# Tuning a nanobody against an MxaD family protein

The target, an MxaD family protein from Gammaproteobacteria: MKKIRIEKQIKCSADSLWELFADVTRSDWVPFANEIVLENNVRTFKMDGVGEIKEKIIEKDQANKSLTYSVIKSPAPLNHHLAKVTVLEDNNFSKLVWTSEVEPDEFEKLISDGMKSSIEMIKKILE

The starting binder, a 125-residue nanobody: QVQLVESGGGVVQPGRSLRLSCAASGSISGLHVPGWYRQAPGKQRELVASILTDDGKINYADSVKGRFTISRDNSKNTMYLQMNSLKPEDTAVYYCYAVLEYRLSEGFTKYHFYWGQGTQVTVSS

The target's site includes a helical stretch from E106 to K124, the strand residue V50, and loops carrying P31, F32, D48, G49 and P75 to P77. The nanobody meets it mainly through CDR3, helped by CDR2 and the framework. Numbering runs sequentially along each chain, with no antibody scheme.

Every structure and outcome here is a computer prediction, not a measurement. Each round mutates the best design so far and is compared with it.

## Round 1: L52Y/E106D/K110W

Would ordering L52Y/E106D/K110W give me a better binder? No, the prediction is a far worse one.

Originally, the binder's L52 in CDR2 touches target E106. In CDR3, its own E106 and K110 form salt bridges with target K124 and D48. The variant has no reliable pose, so lost charge pairing is only a plausible cause.

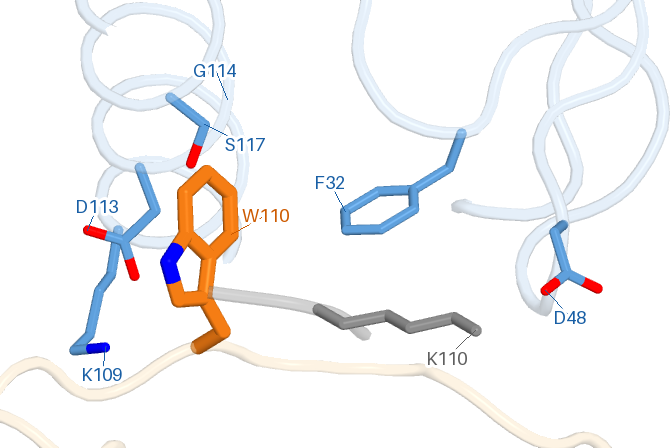
K110W overlaid on the earlier pose near target F32 and D48, with the old side chain gray, the new one orange and target residues blue. These views use one predicted model apiece and draw its polar contacts as dashes; only those that persist from model to model count as bonds in the text.

## Round 2: Y97E/H112Y

Does Y97E/H112Y bind better or worse? Much worse, according to the model.

In the starting CDR3, Y97 hydrogen-bonds to target E106 and rests against target F107, while H112 touches target G49. No convincing pose emerges for the variant. Putting a glutamate beside the target's glutamate may cause repulsion.

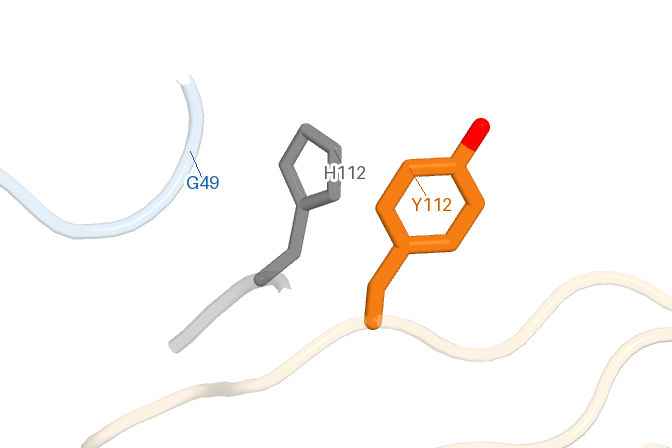
H112Y overlaid on the earlier pose beside target G49.

## Round 3: F108I

Does F108I improve binding, or is it a liability? It greatly improves predicted binding.

The phenylalanine in CDR3 lies against target P31, S117, E120 and M121. Isoleucine keeps S117, gives up the others and picks up F32, so a compact hydrophobic side chain seems to fit better. F108I is carried forward.

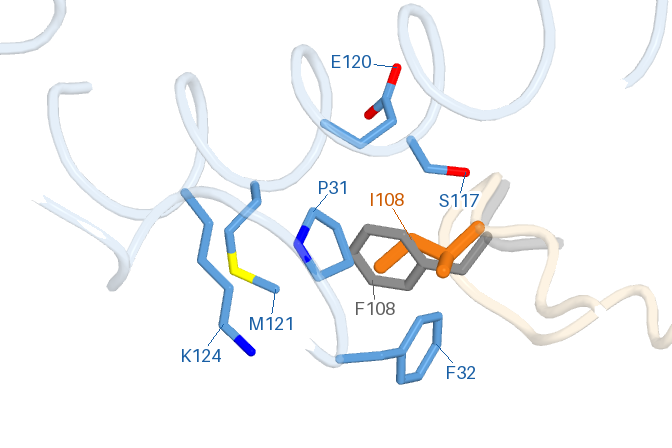
F108I among target P31, F32, S117, E120 and M121.

## Round 4: E101R

Would E101R give me a better binder? No, the model expects an equivalent one.

The binder's E101 in CDR3 pairs with target K109 but sits near the like-charged D113. Arginine reverses this, pairing with D113 and sitting near K109. Trading one attraction and repulsion for another probably evens out, and the mutation is not kept.

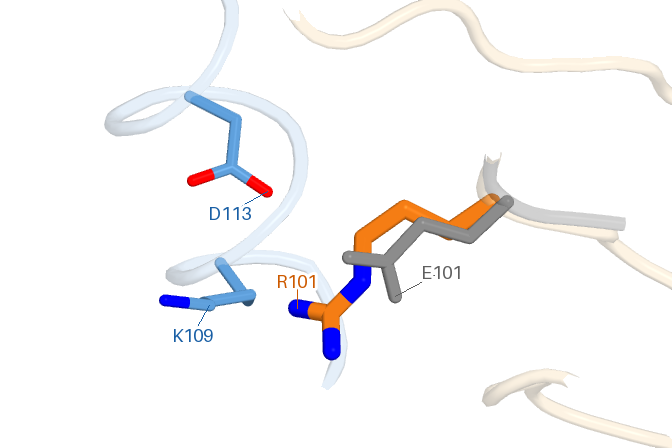
E101R beside target K109 and D113.

## Round 5: P34I/I58L/E101R

Should I expect P34I/I58L/E101R to bind better or worse? Better, by a large predicted margin.

The binder's R101 again pairs with target D113, and now also leans on K109. Neither I34 in CDR1 nor L58 in CDR2 holds a steady target contact, though the old P34 grazed target E106. Elsewhere, framework R45 gains hydrogen bonds to the target backbone from S74 to A76.

Since E101R alone is neutral, the gain appears to need at least one of the other mutations, perhaps through a shift in loop shape. All three are carried forward.

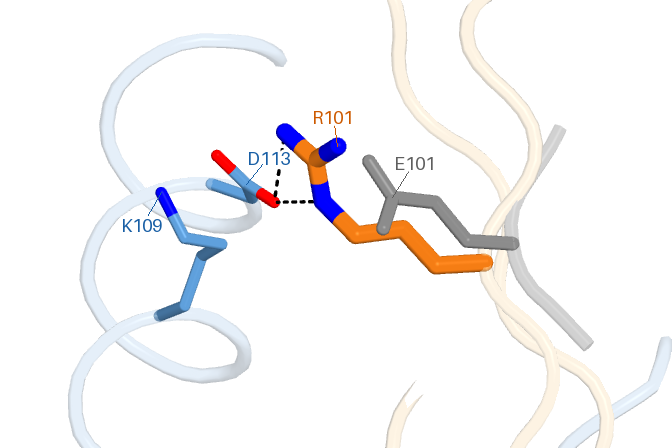
E101R with target K109 and D113.

## Round 6: H112F/F113L

Is H112F/F113L a help or a liability? It helps predicted binding.

In CDR3, F112 touches target G49 as histidine did. L113 keeps the backbone hydrogen bond to G49 and the contacts with target V50, P75 and A76, but lets go of L110. Framework Y37 and W115 settle against target P77, and W115 bonds to the P75 backbone, while R45 loses its bonds.

The smaller leucine may let the framework sit differently, though the two mutations can't be separated. Both are carried forward.

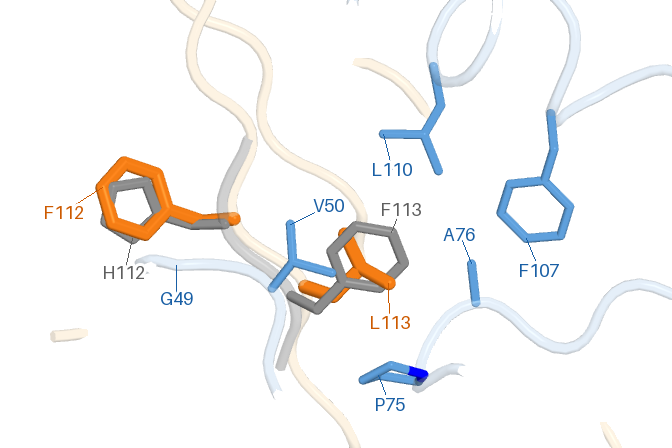
H112F/F113L near target G49, V50, P75, A76 and L110.

## Round 7: V33N/S50E

Would ordering V33N/S50E get me a better binder? No, it is predicted to be far worse.

The binder's V33 in CDR1 only brushes target E106, while S50 in CDR2 hydrogen-bonds to it. The model cannot place the variant with confidence. As in round 2, an acid replacing a partner of target E106 is a likely suspect.

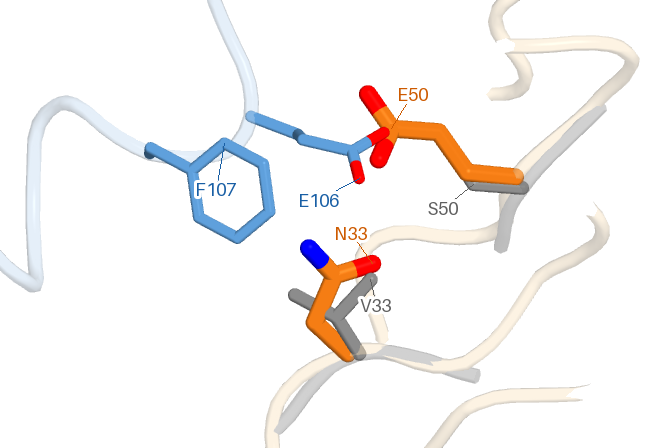
V33N/S50E overlaid on the earlier pose near target E106 and F107.

## Round 8: L52T/F112Y/L113Y

Does L52T/F112Y/L113Y bind more tightly or more weakly? Far more weakly, in the model.

The binder's T52 and Y112 keep their predecessors' contacts, and Y113 even adds target L110. However, framework W115 loses its hold on target P75 and P77. The bulkier tyrosine at 113 may displace it, though no mutation is isolated.

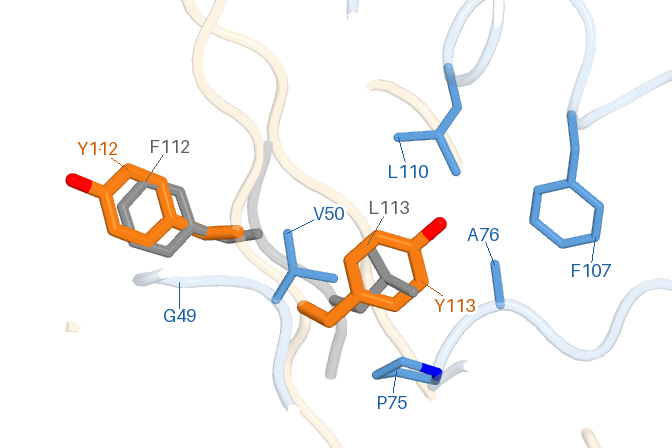
F112Y/L113Y near target G49, V50, P75, A76 and L110.

## Round 9: Y111W

Does Y111W improve binding, or is it a liability? It's a predicted liability.

Y111 in CDR3 lies against target L110 and D113, hydrogen-bonding to D113 and the K109 backbone. Tryptophan touches all three but makes neither bond, which suggests that the tyrosine's hydroxyl matters more than extra ring surface.

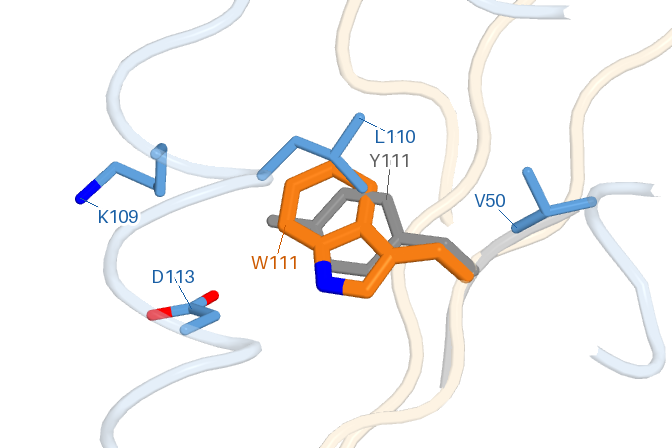
Y111W beside target K109, L110 and D113.

## Round 10: H32W/I108E

Would H32W/I108E be an upgrade? No, predicted binding is much worse.

W32 in CDR1 touches target K109 just as histidine does. The binder's I108 nestles against target P31, F32 and S117, whereas glutamate keeps only F32. A charge probably suits this largely nonpolar spot poorly, although H32W may contribute.

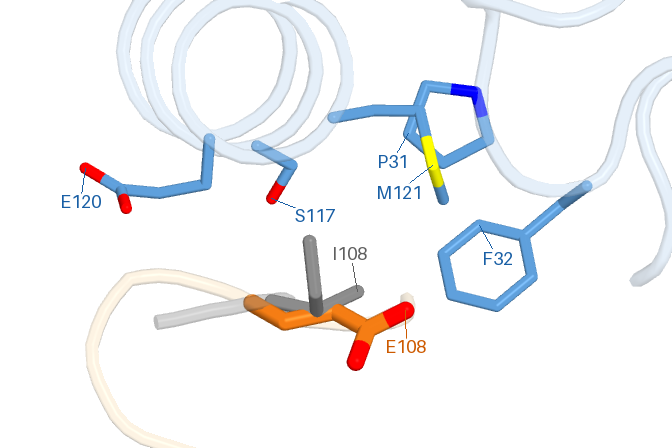
I108E near target P31, F32 and S117.

## Round 11: Y97F

If I order Y97F, will it bind better or worse? Neither; the prediction is about the same.

Without its hydroxyl, the binder's residue 97 loses the hydrogen bond to target E106, and the ring rests on target P77 and F107. The new packing may offset the lost bond. Y97 stays.

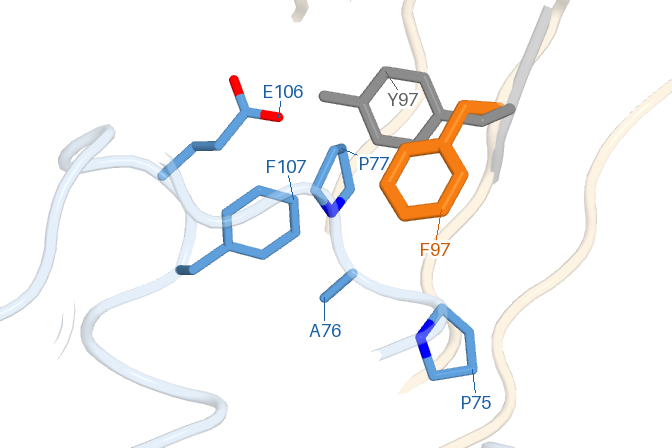
Y97F near target P77, E106 and F107.

## Round 12: S50N/Y97I/I108R

Does S50N/Y97I/I108R help or hurt? It hurts predicted binding.

The binder's N50 preserves the hydrogen bond to target E106, but I97 makes no lasting contact. R108 keeps target S117 while losing P31 and F32. Reduced hydrophobic packing at either position could explain the drop.

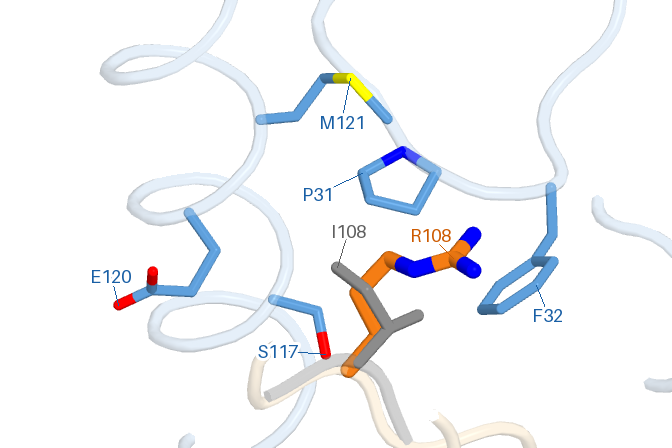
I108R near target P31, F32 and S117.

## Round 13: S50I/I108S/Y111I

Would S50I/I108S/Y111I give me a better binder? No, the model expects a far worse one.

The binder's I50 touches target E106 without hydrogen-bonding, and S108 reaches only target S117. I111 meets target V50 and L110 but lacks tyrosine's hydrogen bonds. The salt bridge to target K124 also disappears, so the loss may have several causes.

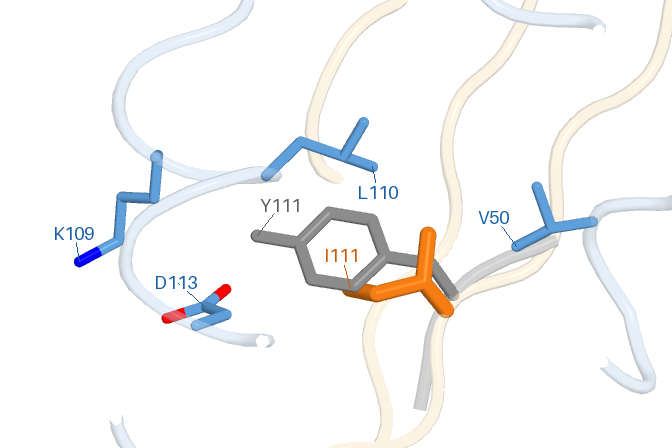
Y111I near target V50, K109, L110 and D113.

## Round 14: Y97L/G107F/L113Y

Does Y97L/G107F/L113Y bind better or worse? Predicted binding drops sharply.

The binder's L97 trades its bond to target E106 for contact with P77. Where G107 in CDR3 only skimmed the helix, phenylalanine lies against target E120 and bonds to S117 through its backbone. Y113 gains target L110 but loses the backbone bond to G49, and the salt bridge to target K124 breaks. The added bulk may push CDR3 out of position.

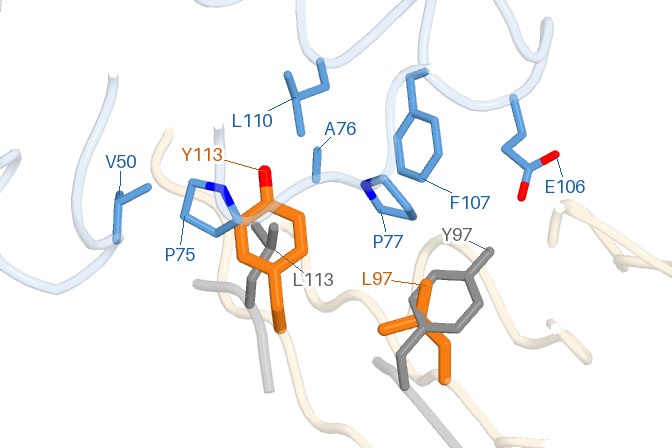
Y97L/L113Y near target V50, P75, A76, P77 and E106.

## Round 15: Y97E/L104P/L113I

Is Y97E/L104P/L113I an improvement or a liability? A large liability, by prediction.

These CDR3 positions normally meet target E106, F32 and the patch around V50, respectively. The variant yields no trustworthy pose. Glutamate again replaces a partner of target E106, and proline could also distort the loop.

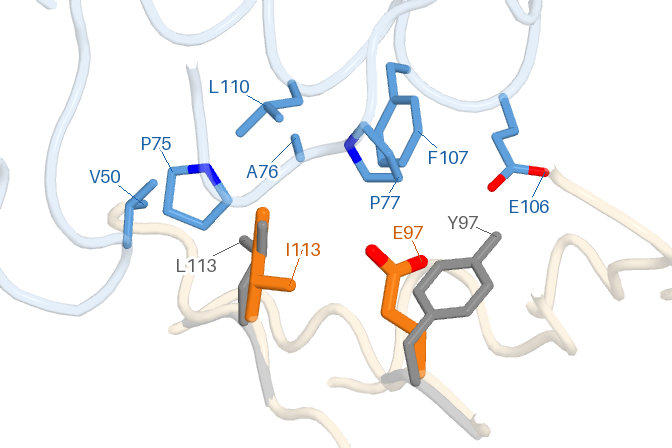
Y97E/L113I overlaid on the earlier pose near target V50, P75, A76 and E106.

## Round 16: K110W

Would ordering K110W alone give me a better binder? No, predicted binding is far worse.

The binder's K110 lies against target F32 and forms a salt bridge with D48. Tryptophan spreads across target P31, F32, M47 and V50 and bonds to the D48 backbone, but gives up the charge pair. The extra contact apparently cannot compensate, which fits round 1.

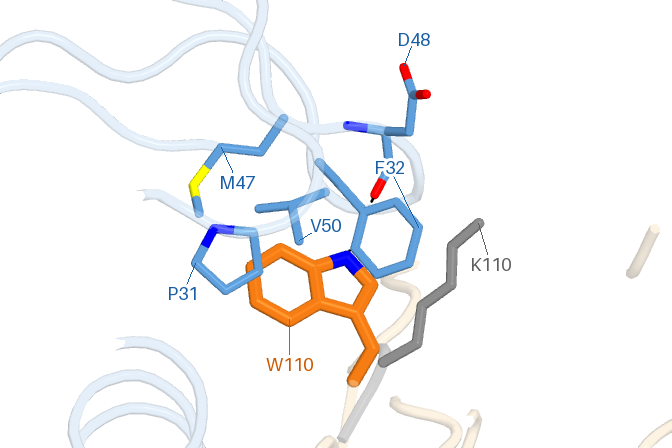
K110W among target P31, F32, M47, D48 and V50.

## Round 17: H32W/T109H

Does H32W/T109H bind better or worse? Worse, according to the model.

The binder's W32 still touches target K109, and H109 in CDR3 keeps threonine's contact with target D113 and backbone bond to S117. These contacts don't explain the drop, but the binder's E106 loses its salt bridge to target K124, perhaps because the loop shifts.

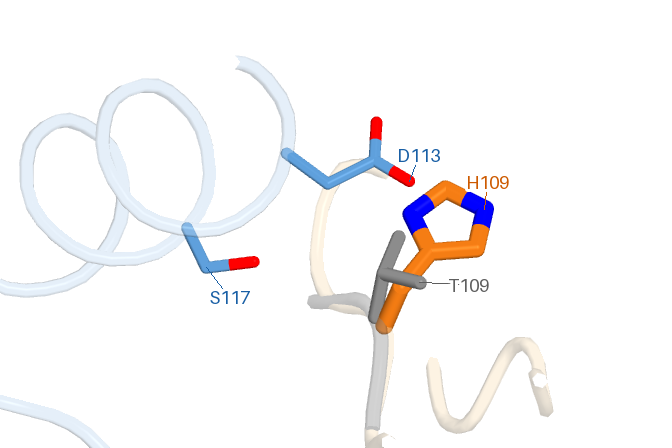
T109H beside target D113 and S117.

## The best design

The overall best comes from round 6 and carries P34I/I58L/E101R/F108I/H112F/F113L. It has a confidently modelled interface and is predicted to bind far better than the start.

Its sequence: QVQLVESGGGVVQPGRSLRLSCAASGSISGLHVIGWYRQAPGKQRELVASILTDDGKLNYADSVKGRFTISRDNSKNTMYLQMNSLKPEDTAVYYCYAVLRYRLSEGITKYFLYWGQGTQVTVSS

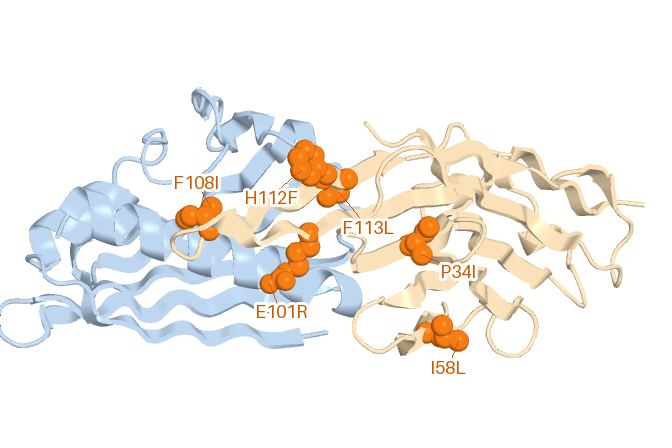
The final complex, with the target pale blue, the binder pale orange and the mutated side chains as orange spheres.

## What this target wants

The predictions favor a CDR3 that combines compact hydrophobic residues with well-placed polar ones. Isoleucine suits binder position 108, against target P31 and F32. Leucine at 113, introduced together with F112, covers target V50, P75 and A76 and leaves framework Y37 and W115 against P77.

The best-supported polar choices are the binder's K110, paired with target D48, and Y111, hydrogen-bonded to target D113. The salt bridge from binder E106 to target K124 also looks worth keeping. Opposite target E106, the predictions favor a neutral hydrogen-bond donor at binder position 50 and an aromatic ring at 97, with or without a hydroxyl. Position 101 accepts either charge, and R101 pays off only in company with P34I/I58L.

Avoid tryptophan at binder positions 110 and 111. With less certainty, since they appear only in combinations, avoid acids at 50 and 97, charged or small polar residues at 108, tyrosine at 113 and tryptophan at 32. Against this target, a larger side chain that touches more is often predicted to bind less well.